# Mutations in a minibinder against a bacterial gamma carbonic anhydrase family protein

The binder covers two kinds of surface on its target, a bacterial gamma carbonic anhydrase family protein. One is a largely nonpolar patch of strands and loops, and the other is a neighbouring helical stretch rich in arginine.

Target sequence: MPSPRPGGDHPTRLTIAPDAFVAPGAVIVGEVSIGAASTVWYGSVLRGDIEPVRIGSRSNVQDLCVIHVDEGYPAVIGDRVTIGHRAVVHGAVLEDDCLIGMGAVVLSGATVRRGAVVAAGAVVREGFEVPSGTVCAGVPGRIIGEVDEATARRVAEGVERYVRYGRLYREGRLGGGPYGGA

Starting binder, 63 residues: PSPEFRKLGMQVFIFAATVEEAKAVLADPDYADLREALEAYLEENGMSMDDFYAAFEEYVAEQ

Structure prediction before any mutation:
């Protein structure tokens, strides 16, 4: 049995639910799991090479995201998590129902608790905890308030919308979605 | 700005880091309810969308 080598020929170890959607052009490498009805969109890179990348159910990794890891810091993403376009999630824990705004960066050892929101463009520094139901914003990120009912509802509706889009794309029903076909 | 204005602005700010992104969010049919609520508030208070974008840009710069 050959020993593992850095950057070597280790097979990618993927566990991807049958009803998940992974867009053409997404790159998934290493130990990566993607739960039911979750979606990974165009140009995103999920690299579970040093530690695993685990994504729960009904979560969406939008276009051009990077999910990577650090030694001792797997990337652990729960259920119904939204990771907005061009976000970077690096060795962090994202609990259920949270949202990472587009262009945000979440660094190793950070934890975004259940239902919390990282605002667009924010940087969550290493080891920082975003408490449940709070909004973290800015560079460096700080807690600026609580997620109100309207925002929580919008986040939940977005989750359902991406689940629906994932199904349409998997089924090849391009005429029914934003990338309609003929 | 009033508490209502800040709440509406926060809902946009969560999803947009620049004025151009805010314009895209508010034009997206998936956010139509947010756009309509914001427009109604602005009309009731004699403010324009340009007034909103100026306030949004200042707020973003402060973060």
């Amino acid at each position: 049995m050959p020993s593992p080598r850095p950057g070597g020929d280790h097979p990618t170890r993927l566990t991807i639910a049958p009803d998940a959607f992974v867009a053409p052009g997404a790159v998934i490498v290493g130990e990566v799991s993607i739960g039911a009805a979750s979606t990974v969109w165009y140009g995103s890179v999920l690299r579970g090479d040093i530690e695993p990348v685990r994504i729960g159910s009904r979560s969406n990794v939008q276009d051009l995201c990077v999910i990577h890891v650090d030694e001792g810091y797997p990337a652990v993403i729960g259920d119904r998590v939204t990771i907005g376009h061009r976000a970077v999630v690096h060795g962090a824990v994202l609990e259920d129902d949270c949202l990472i705004g587009m262009g945000a960066v979440v660094l190793s050892g950070a934890t975004v608790r259940r239902g919390a929101v990282v605002a667009a463009g924010a940087v969550v520094r290493e080891g920082f905890e975003v408490p449940s139901g709070t909004v973290c914003a800015g560079v460096p990120g700080r807690i600026i308030g609580e997620v109100d009912e309207a925002t929580a509802r919008r986040v939940a509706e977005g989750v359902e919308r991406y689940v629906r889009y994932g199904r349409l794309y998997r089924e090849g029903r391009l005429g029914g979605g934003p990338y309609g076909g003929a | 700005p009033s508490p209502e204005f800040r709440k509406l602005g926060m809902q946009v700010f969560i999803f947009a880091a620049t004025v151009e992104e805010a314009k895209a969010v508010l034009a997206d049919p998936d956010y139509a309810d947010l756009r309509e609520a914001l427009e109604a508030y602005l009309e009731e208070n004699g403010m324009s969308m340009d007034d909103f974008y100026a306030a949004f840009e200042e707020y973003v710069a402060e973060q």

All structures and binding outcomes here are computer predictions, not laboratory measurements. Each step applies mutations to the template, meaning the best design so far, and compares the variant with it. Mutated positions always belong to the binder.

## Step 1: M to A at position 10, A to K at position 17

In the modelled complex, this variant binds far less favorably than the template. Binder M10, in the first helix, lies against target I144, and A17, in the following loop, rests on target A120. The variant cannot be placed reliably, so its contacts are unknown. Alanine may give up useful nonpolar packing, while lysine may crowd a close approach.

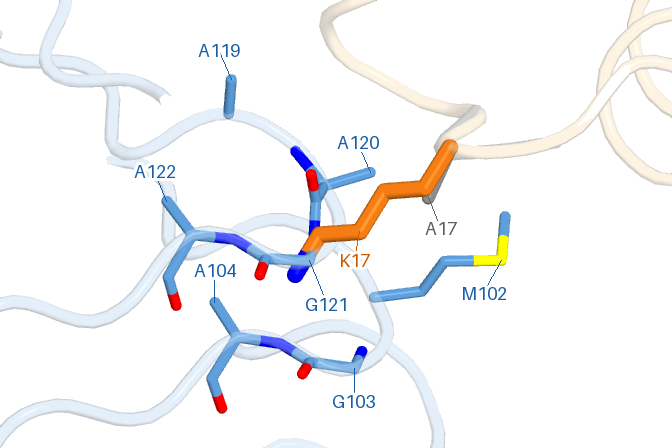
A to K at position 17, overlaid on the template's pose near target M102, A120 and G121, with the old side chain gray, the new one orange and target residues blue. Throughout, dashed lines are the polar contacts of just the one model drawn; only those that persist from model to model count as bonds in the text.

## Step 2: F to L at position 13, K to E at position 23

The predicted binding verdict is an improvement. Binder F13 sits against target A119 and A137, whereas L13 makes a backbone hydrogen bond with target A120. Position 23 has no steady target contact in either form. Elsewhere, binder K7 gains packing and a salt bridge with target D148, binder M10 reaches target V135, and binder Y31 leaves target R154.

The smaller leucine may let the first helix settle more closely, although its effect is not isolated. This variant becomes the template.

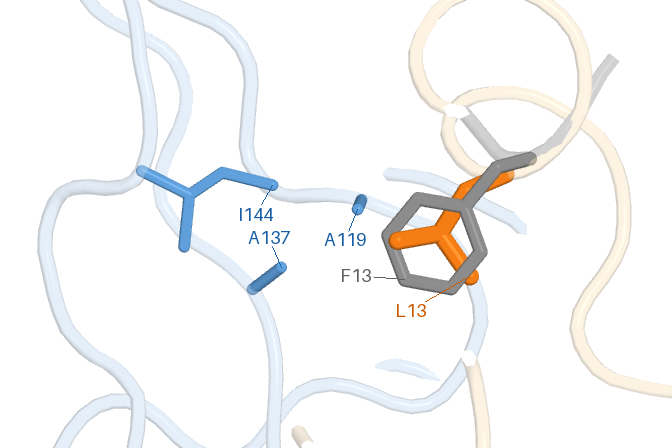
F to L at position 13, with target A119, A137 and I144.

## Step 3: A to E at position 37, E to K at position 44

The computed interaction with the target benefits. Both positions are in the third helix and previously lack a lasting contact. Binder E37 now forms a salt bridge with target R154, while K44 remains unengaged. Binder K7 loses its packing on target D148, and binder Q63 loses a backbone hydrogen bond with target V139.

An added carboxylate beside the arginine-rich surface is the likeliest source of the gain. Both mutations are carried forward.

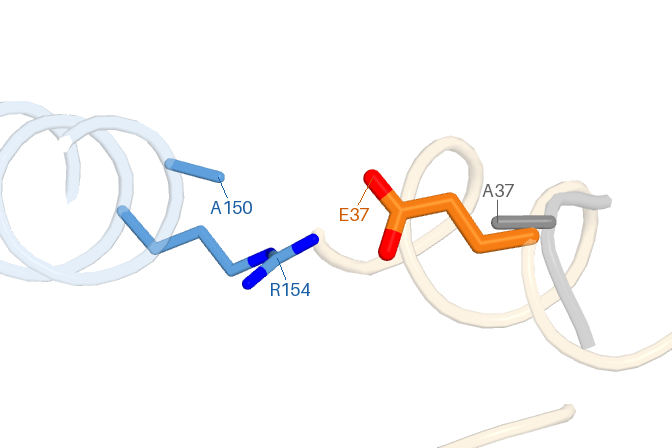
A to E at position 37, with target A150 and R154.

## Step 4: Q to W at position 11, L to E at position 13

This variant is predicted to bind much less well than the template. Binder Q11 hydrogen-bonds to target D148, while L13 now rests on target A119 as well as bonding to the A120 backbone. No dependable pose emerges for the variant. A charge on the nonpolar patch could be costly, as could the bulk of tryptophan.

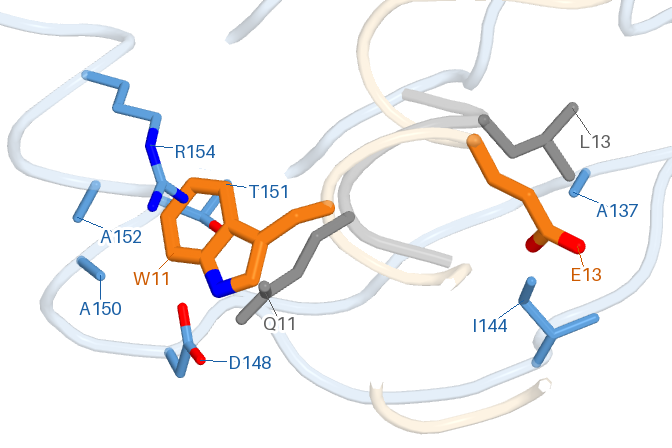
Q to W at position 11 and L to E at position 13, overlaid on the template's pose near target A137, I144, D148 and T151.

## Step 5: A to M at position 17, Y to D at position 31

Predicted binding worsens sharply. In the template, binder A17 meets target A120, and the loop residue Y31 only grazes target R161. Aspartate might seem suited to an arginine neighbour, but the variant's placement is too uncertain to show any pairing. As in step 1, a longer side chain at position 17 may lack room.

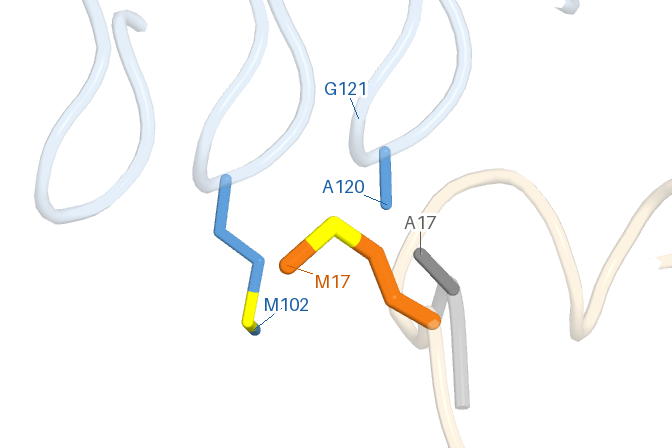
A to M at position 17, with target M102, A120 and G121.

## Step 6: F to Y at position 15, E to Q at position 21

The modelled interaction suffers. Binder F15 packs against target R154, whereas Y15 only brushes it, along with L99, M102, A120 and V155. In the second helix, Q21 keeps the contact that E21 makes with target M102 but loses the salt bridge to target R86. Binder Q11 gains a hydrogen bond to target R154.

Looser ring packing and the lost charge pair could each contribute. The template is retained.

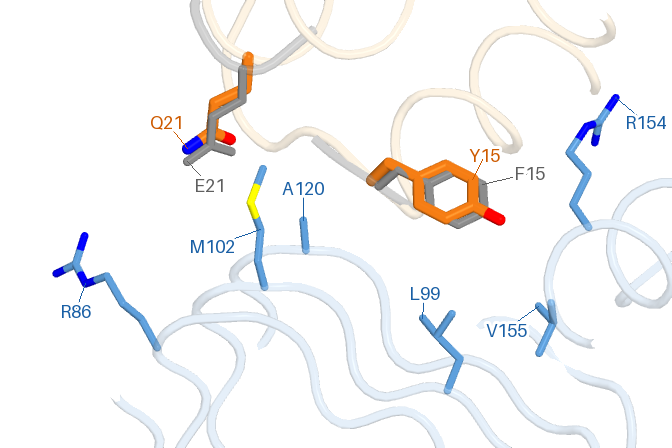
F to Y at position 15 and E to Q at position 21, with target R86, L99, M102 and R154.

## Step 7: Y to R at position 31, D to N at position 33

In the computed complex, binding is far less favorable than with the template. Binder D33 forms salt bridges with target R153 and R154, and Y31 lies at the edge of target R161. The variant has no trustworthy pose. Together the mutations remove a negative charge and add a positive one opposite these arginines, which probably weakens the attraction.

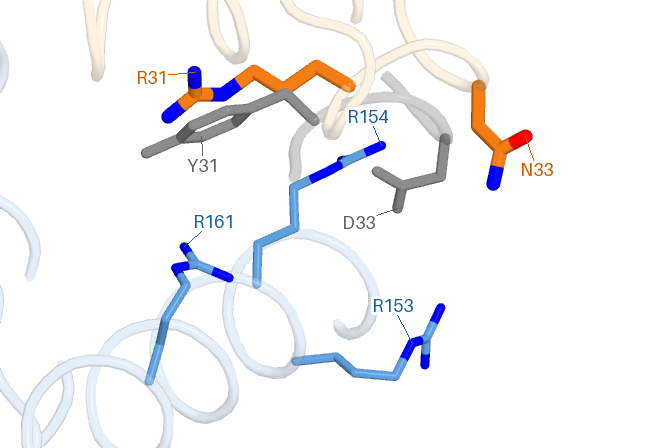
Y to R at position 31 and D to N at position 33, with target R153, R154 and R161.

## Step 8: F to D at position 15, D to W at position 33

The predicted verdict is much worse binding. Both original residues engage target R154, binder F15 by packing and D33 by a salt bridge, and D33 also pairs with target R153. The new contacts cannot be established. Exchanging the places of aromatic and acidic side chains plausibly disrupts both kinds of interaction.

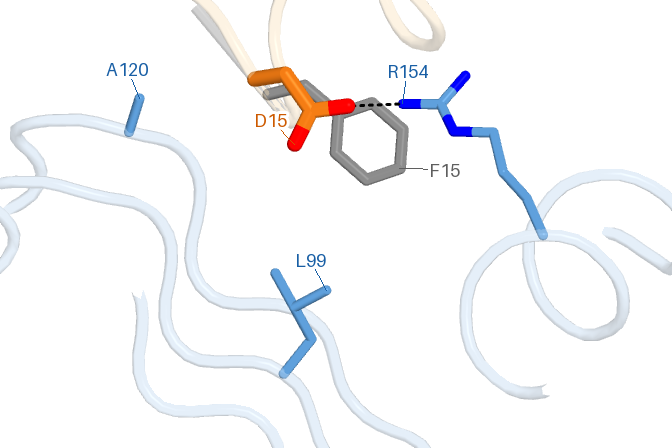
F to D at position 15, with target L99, A120 and R154.

## Step 9: L to E at position 13, A to Q at position 16

The predicted interaction suffers greatly. Binder L13 lies on target A119, and the loop residue A16 lightly touches target M102 and A120. The variant's position on the target is unresolved. This repeats the result for glutamate at position 13 with a different partner mutation, strengthening the inference that a charge is unwelcome there.

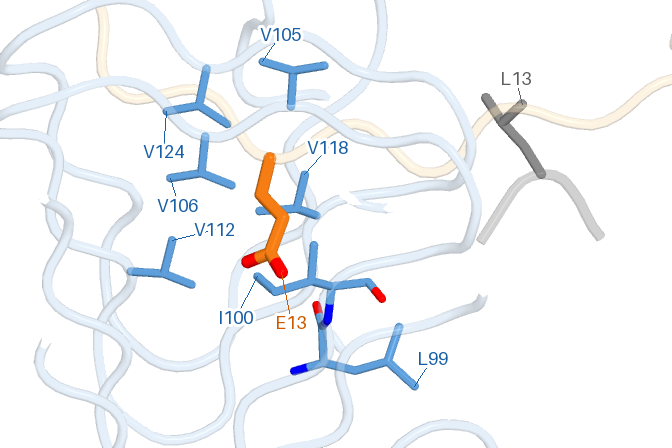
L to E at position 13, overlaid on the template's pose, with target L99, I100, V105 and V118.

## Step 10: D to E at position 30, E to D at position 37

The variant is expected to bind far less favorably than the template. Binder E30, in a loop, keeps the packing and salt bridge that D30 makes with target R161, and adds packing and a hydrogen bond with target Y165. Binder D37 still pairs with target R154, while Q63 loses its hydrogen bond to target R142. These contacts do not explain so large a decline.

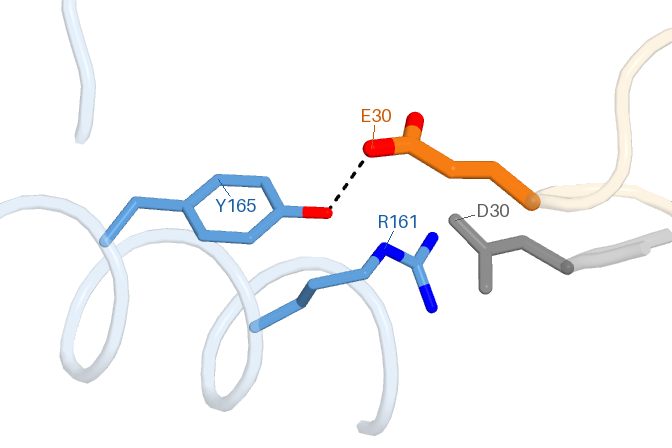
D to E at position 30, with target R161 and Y165.

## Step 11: Y to R at position 31, E to A at position 62

Computed binding is much worse. Where binder Y31 skims target R161, R31 brings a like charge close to it. In the fourth helix, alanine loses the marginal contact of E62 with target R142. Binder D30 stops packing on target R161 and E37 loses its salt bridge to target R154, although Q11 gains a hydrogen bond to that arginine. Charge repulsion may unsettle this acidic part of the binder, consistent with step 7.

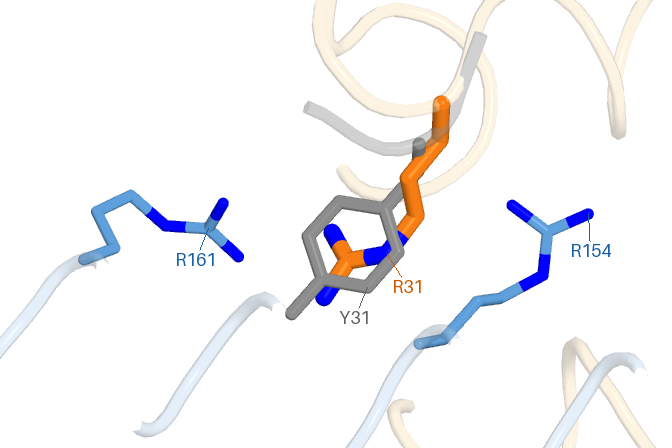
Y to R at position 31, with target R154 and R161.

## Step 12: L to I at position 13, A to F at position 17

The modelled interaction suffers badly. Binder L13 and A17 both meet the target loop carrying A119 and A120, and no credible pose is found once they are replaced. Isoleucine branches close to the backbone and phenylalanine is much larger than alanine, so either could hinder a close fit.

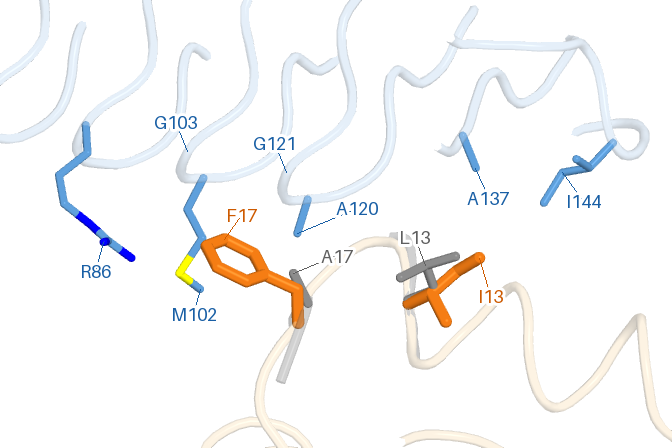
L to I at position 13 and A to F at position 17, with target M102, A120, A137 and I144.

## Step 13: P to Q at position 1, G to A at position 9

In the modelled complex, this variant binds more favorably than the template. Neither position holds a steady target contact before or after, so contacts do not account for the gain. Alanine favors helices more than glycine does and may stabilize the first helix, but the two mutations are not tested separately. The variant becomes the template.

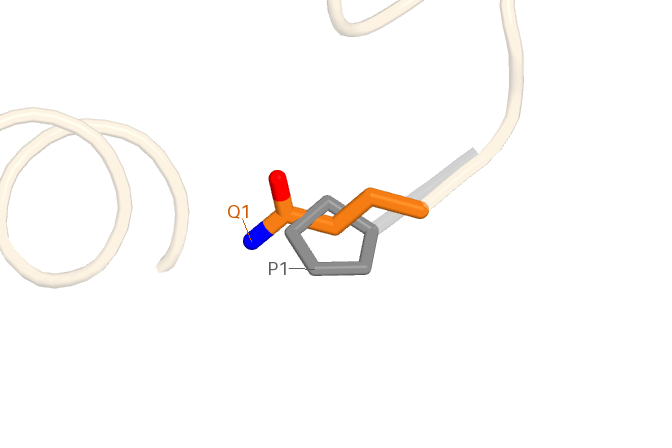
P to Q at position 1, with no target residue near enough to be drawn.

## Step 14: Q to W at position 11, L to M at position 13

Predicted binding worsens considerably. Binder W11 preserves the hydrogen bond of Q11 to target D148, packs against that residue and adds a hydrogen bond to target T151. Binder M13 keeps the backbone bond with target A120 but rests on A137 instead of A119. The salt bridge between binder K7 and target D148 disappears. That loss may matter, though the size of the decline is not evident from the contacts.

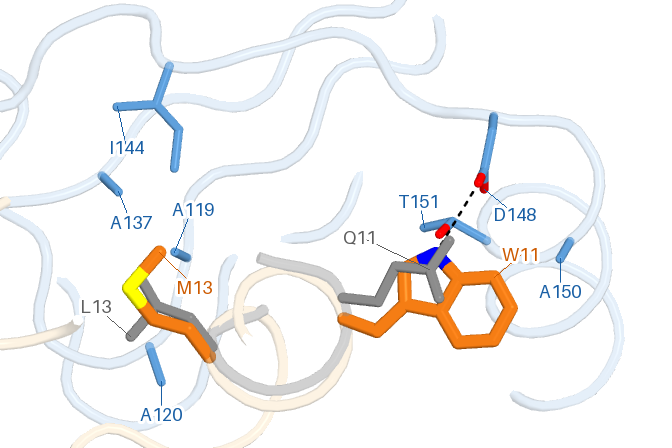
Q to W at position 11 and L to M at position 13, with target A119, A137, D148 and T151.

## Step 15: L to S at position 13, D to E at position 30

The computed interaction suffers heavily. Binder S13 retains the backbone bond with target A120 but loses leucine's packing on target A119. Binder E30 engages target R161 as D30 does, and Q63 gains a backbone hydrogen bond to target R142. Serine may be too small and polar for its site. However, glutamate at position 30 also features in the decline of step 10, so either mutation could be responsible.

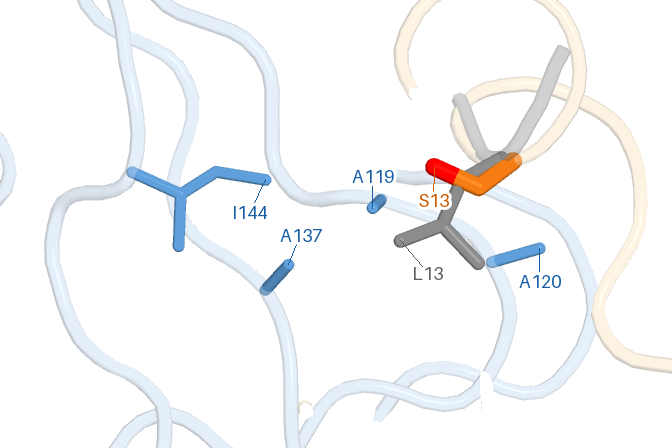
L to S at position 13, with target A119, A120, A137 and I144.

## Step 16: M to K at position 10, D to E at position 33

This variant is predicted to bind less favorably than the template. Binder M10 spans target V135, I144 and G145, while K10 keeps only I144 and adds a hydrogen bond to the backbone of target E146. Binder E33 pairs with target R153 but loses the bridge that D33 makes to R154. Binder I14 gains packing on target T151, and K7 loses its salt bridge to target D148. Reduced nonpolar cover and lost charge pairs probably outweigh the additions.

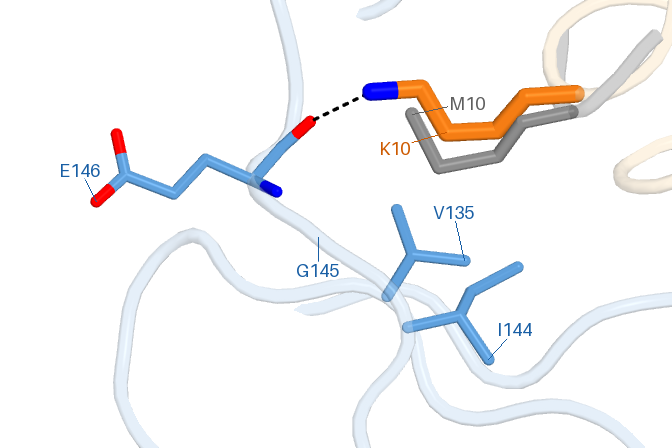
M to K at position 10, with target V135, I144, G145 and E146.

## Step 17: A to L at position 17, Q to E at position 63

The predicted verdict is far weaker binding. Binder A17 sits snugly on target A120, whereas L17 makes only glancing contact with A120 and G121. At the binder's C-terminus, E63 turns the hydrogen bond with target R142 into a salt bridge. That pairing looks favorable, so suspicion falls on leucine, in line with the other enlargements at position 17.

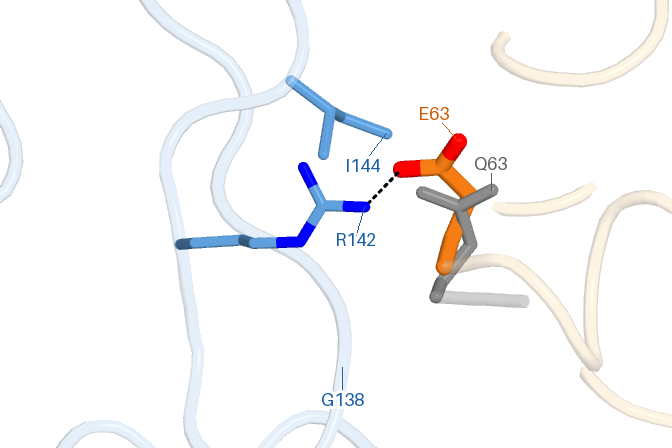
Q to E at position 63, with target G138, R142 and I144.

## The resulting design

The best design is the variant from step 13, which also carries the mutations of steps 2 and 3. Its modelled interface is confident, and it is predicted to bind far better than the starting binder.

Sequence: QSPEFRKLAMQVLIFAATVEEAEAVLADPDYADLREELEAYLEKNGMSMDDFYAAFEEYVAEQ

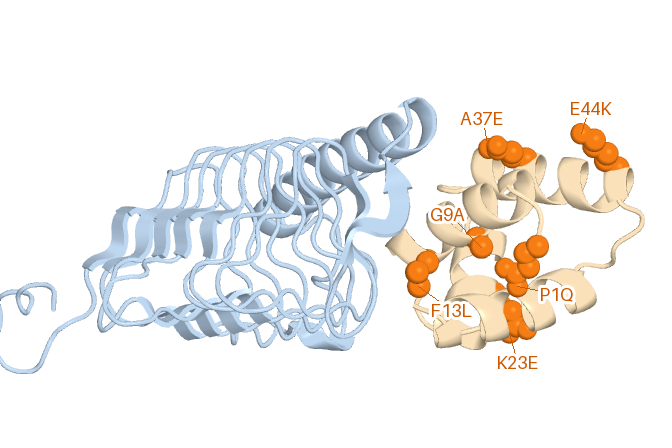
The whole final complex, with the target pale blue, the binder pale orange and side chains that differ from the start as orange spheres.

## What the target wants from a binder

Because the mutations come in pairs, preferences at single positions are inferences.

On the nonpolar patch, the predictions favor binder M10 against target V135, I144 and G145, L13 against target A119, and I14 against target V117 and V135. Binder L13 and I14 also make backbone hydrogen bonds with target A120. Position 17 appears to need a small side chain, since every variant with K, M, F or L there is predicted to bind much worse.

On the arginine-rich surface, the predictions favor acidic residues: binder D30 for target R161, D33 for target R153 and R154, and E37 for target R154. Binder F15 and L34 add nonpolar packing against R154. Around the edges, binder K7 and Q11 engage target D148, E21 meets target M102, and Q63 hydrogen-bonds to target R142.

The predictions argue against charge at positions 10 and 13, tryptophan at 11, bulk at 17 and arginine at 31. They also discourage changing the length of the acidic side chains at 30, 33 and 37, even when the charge is preserved.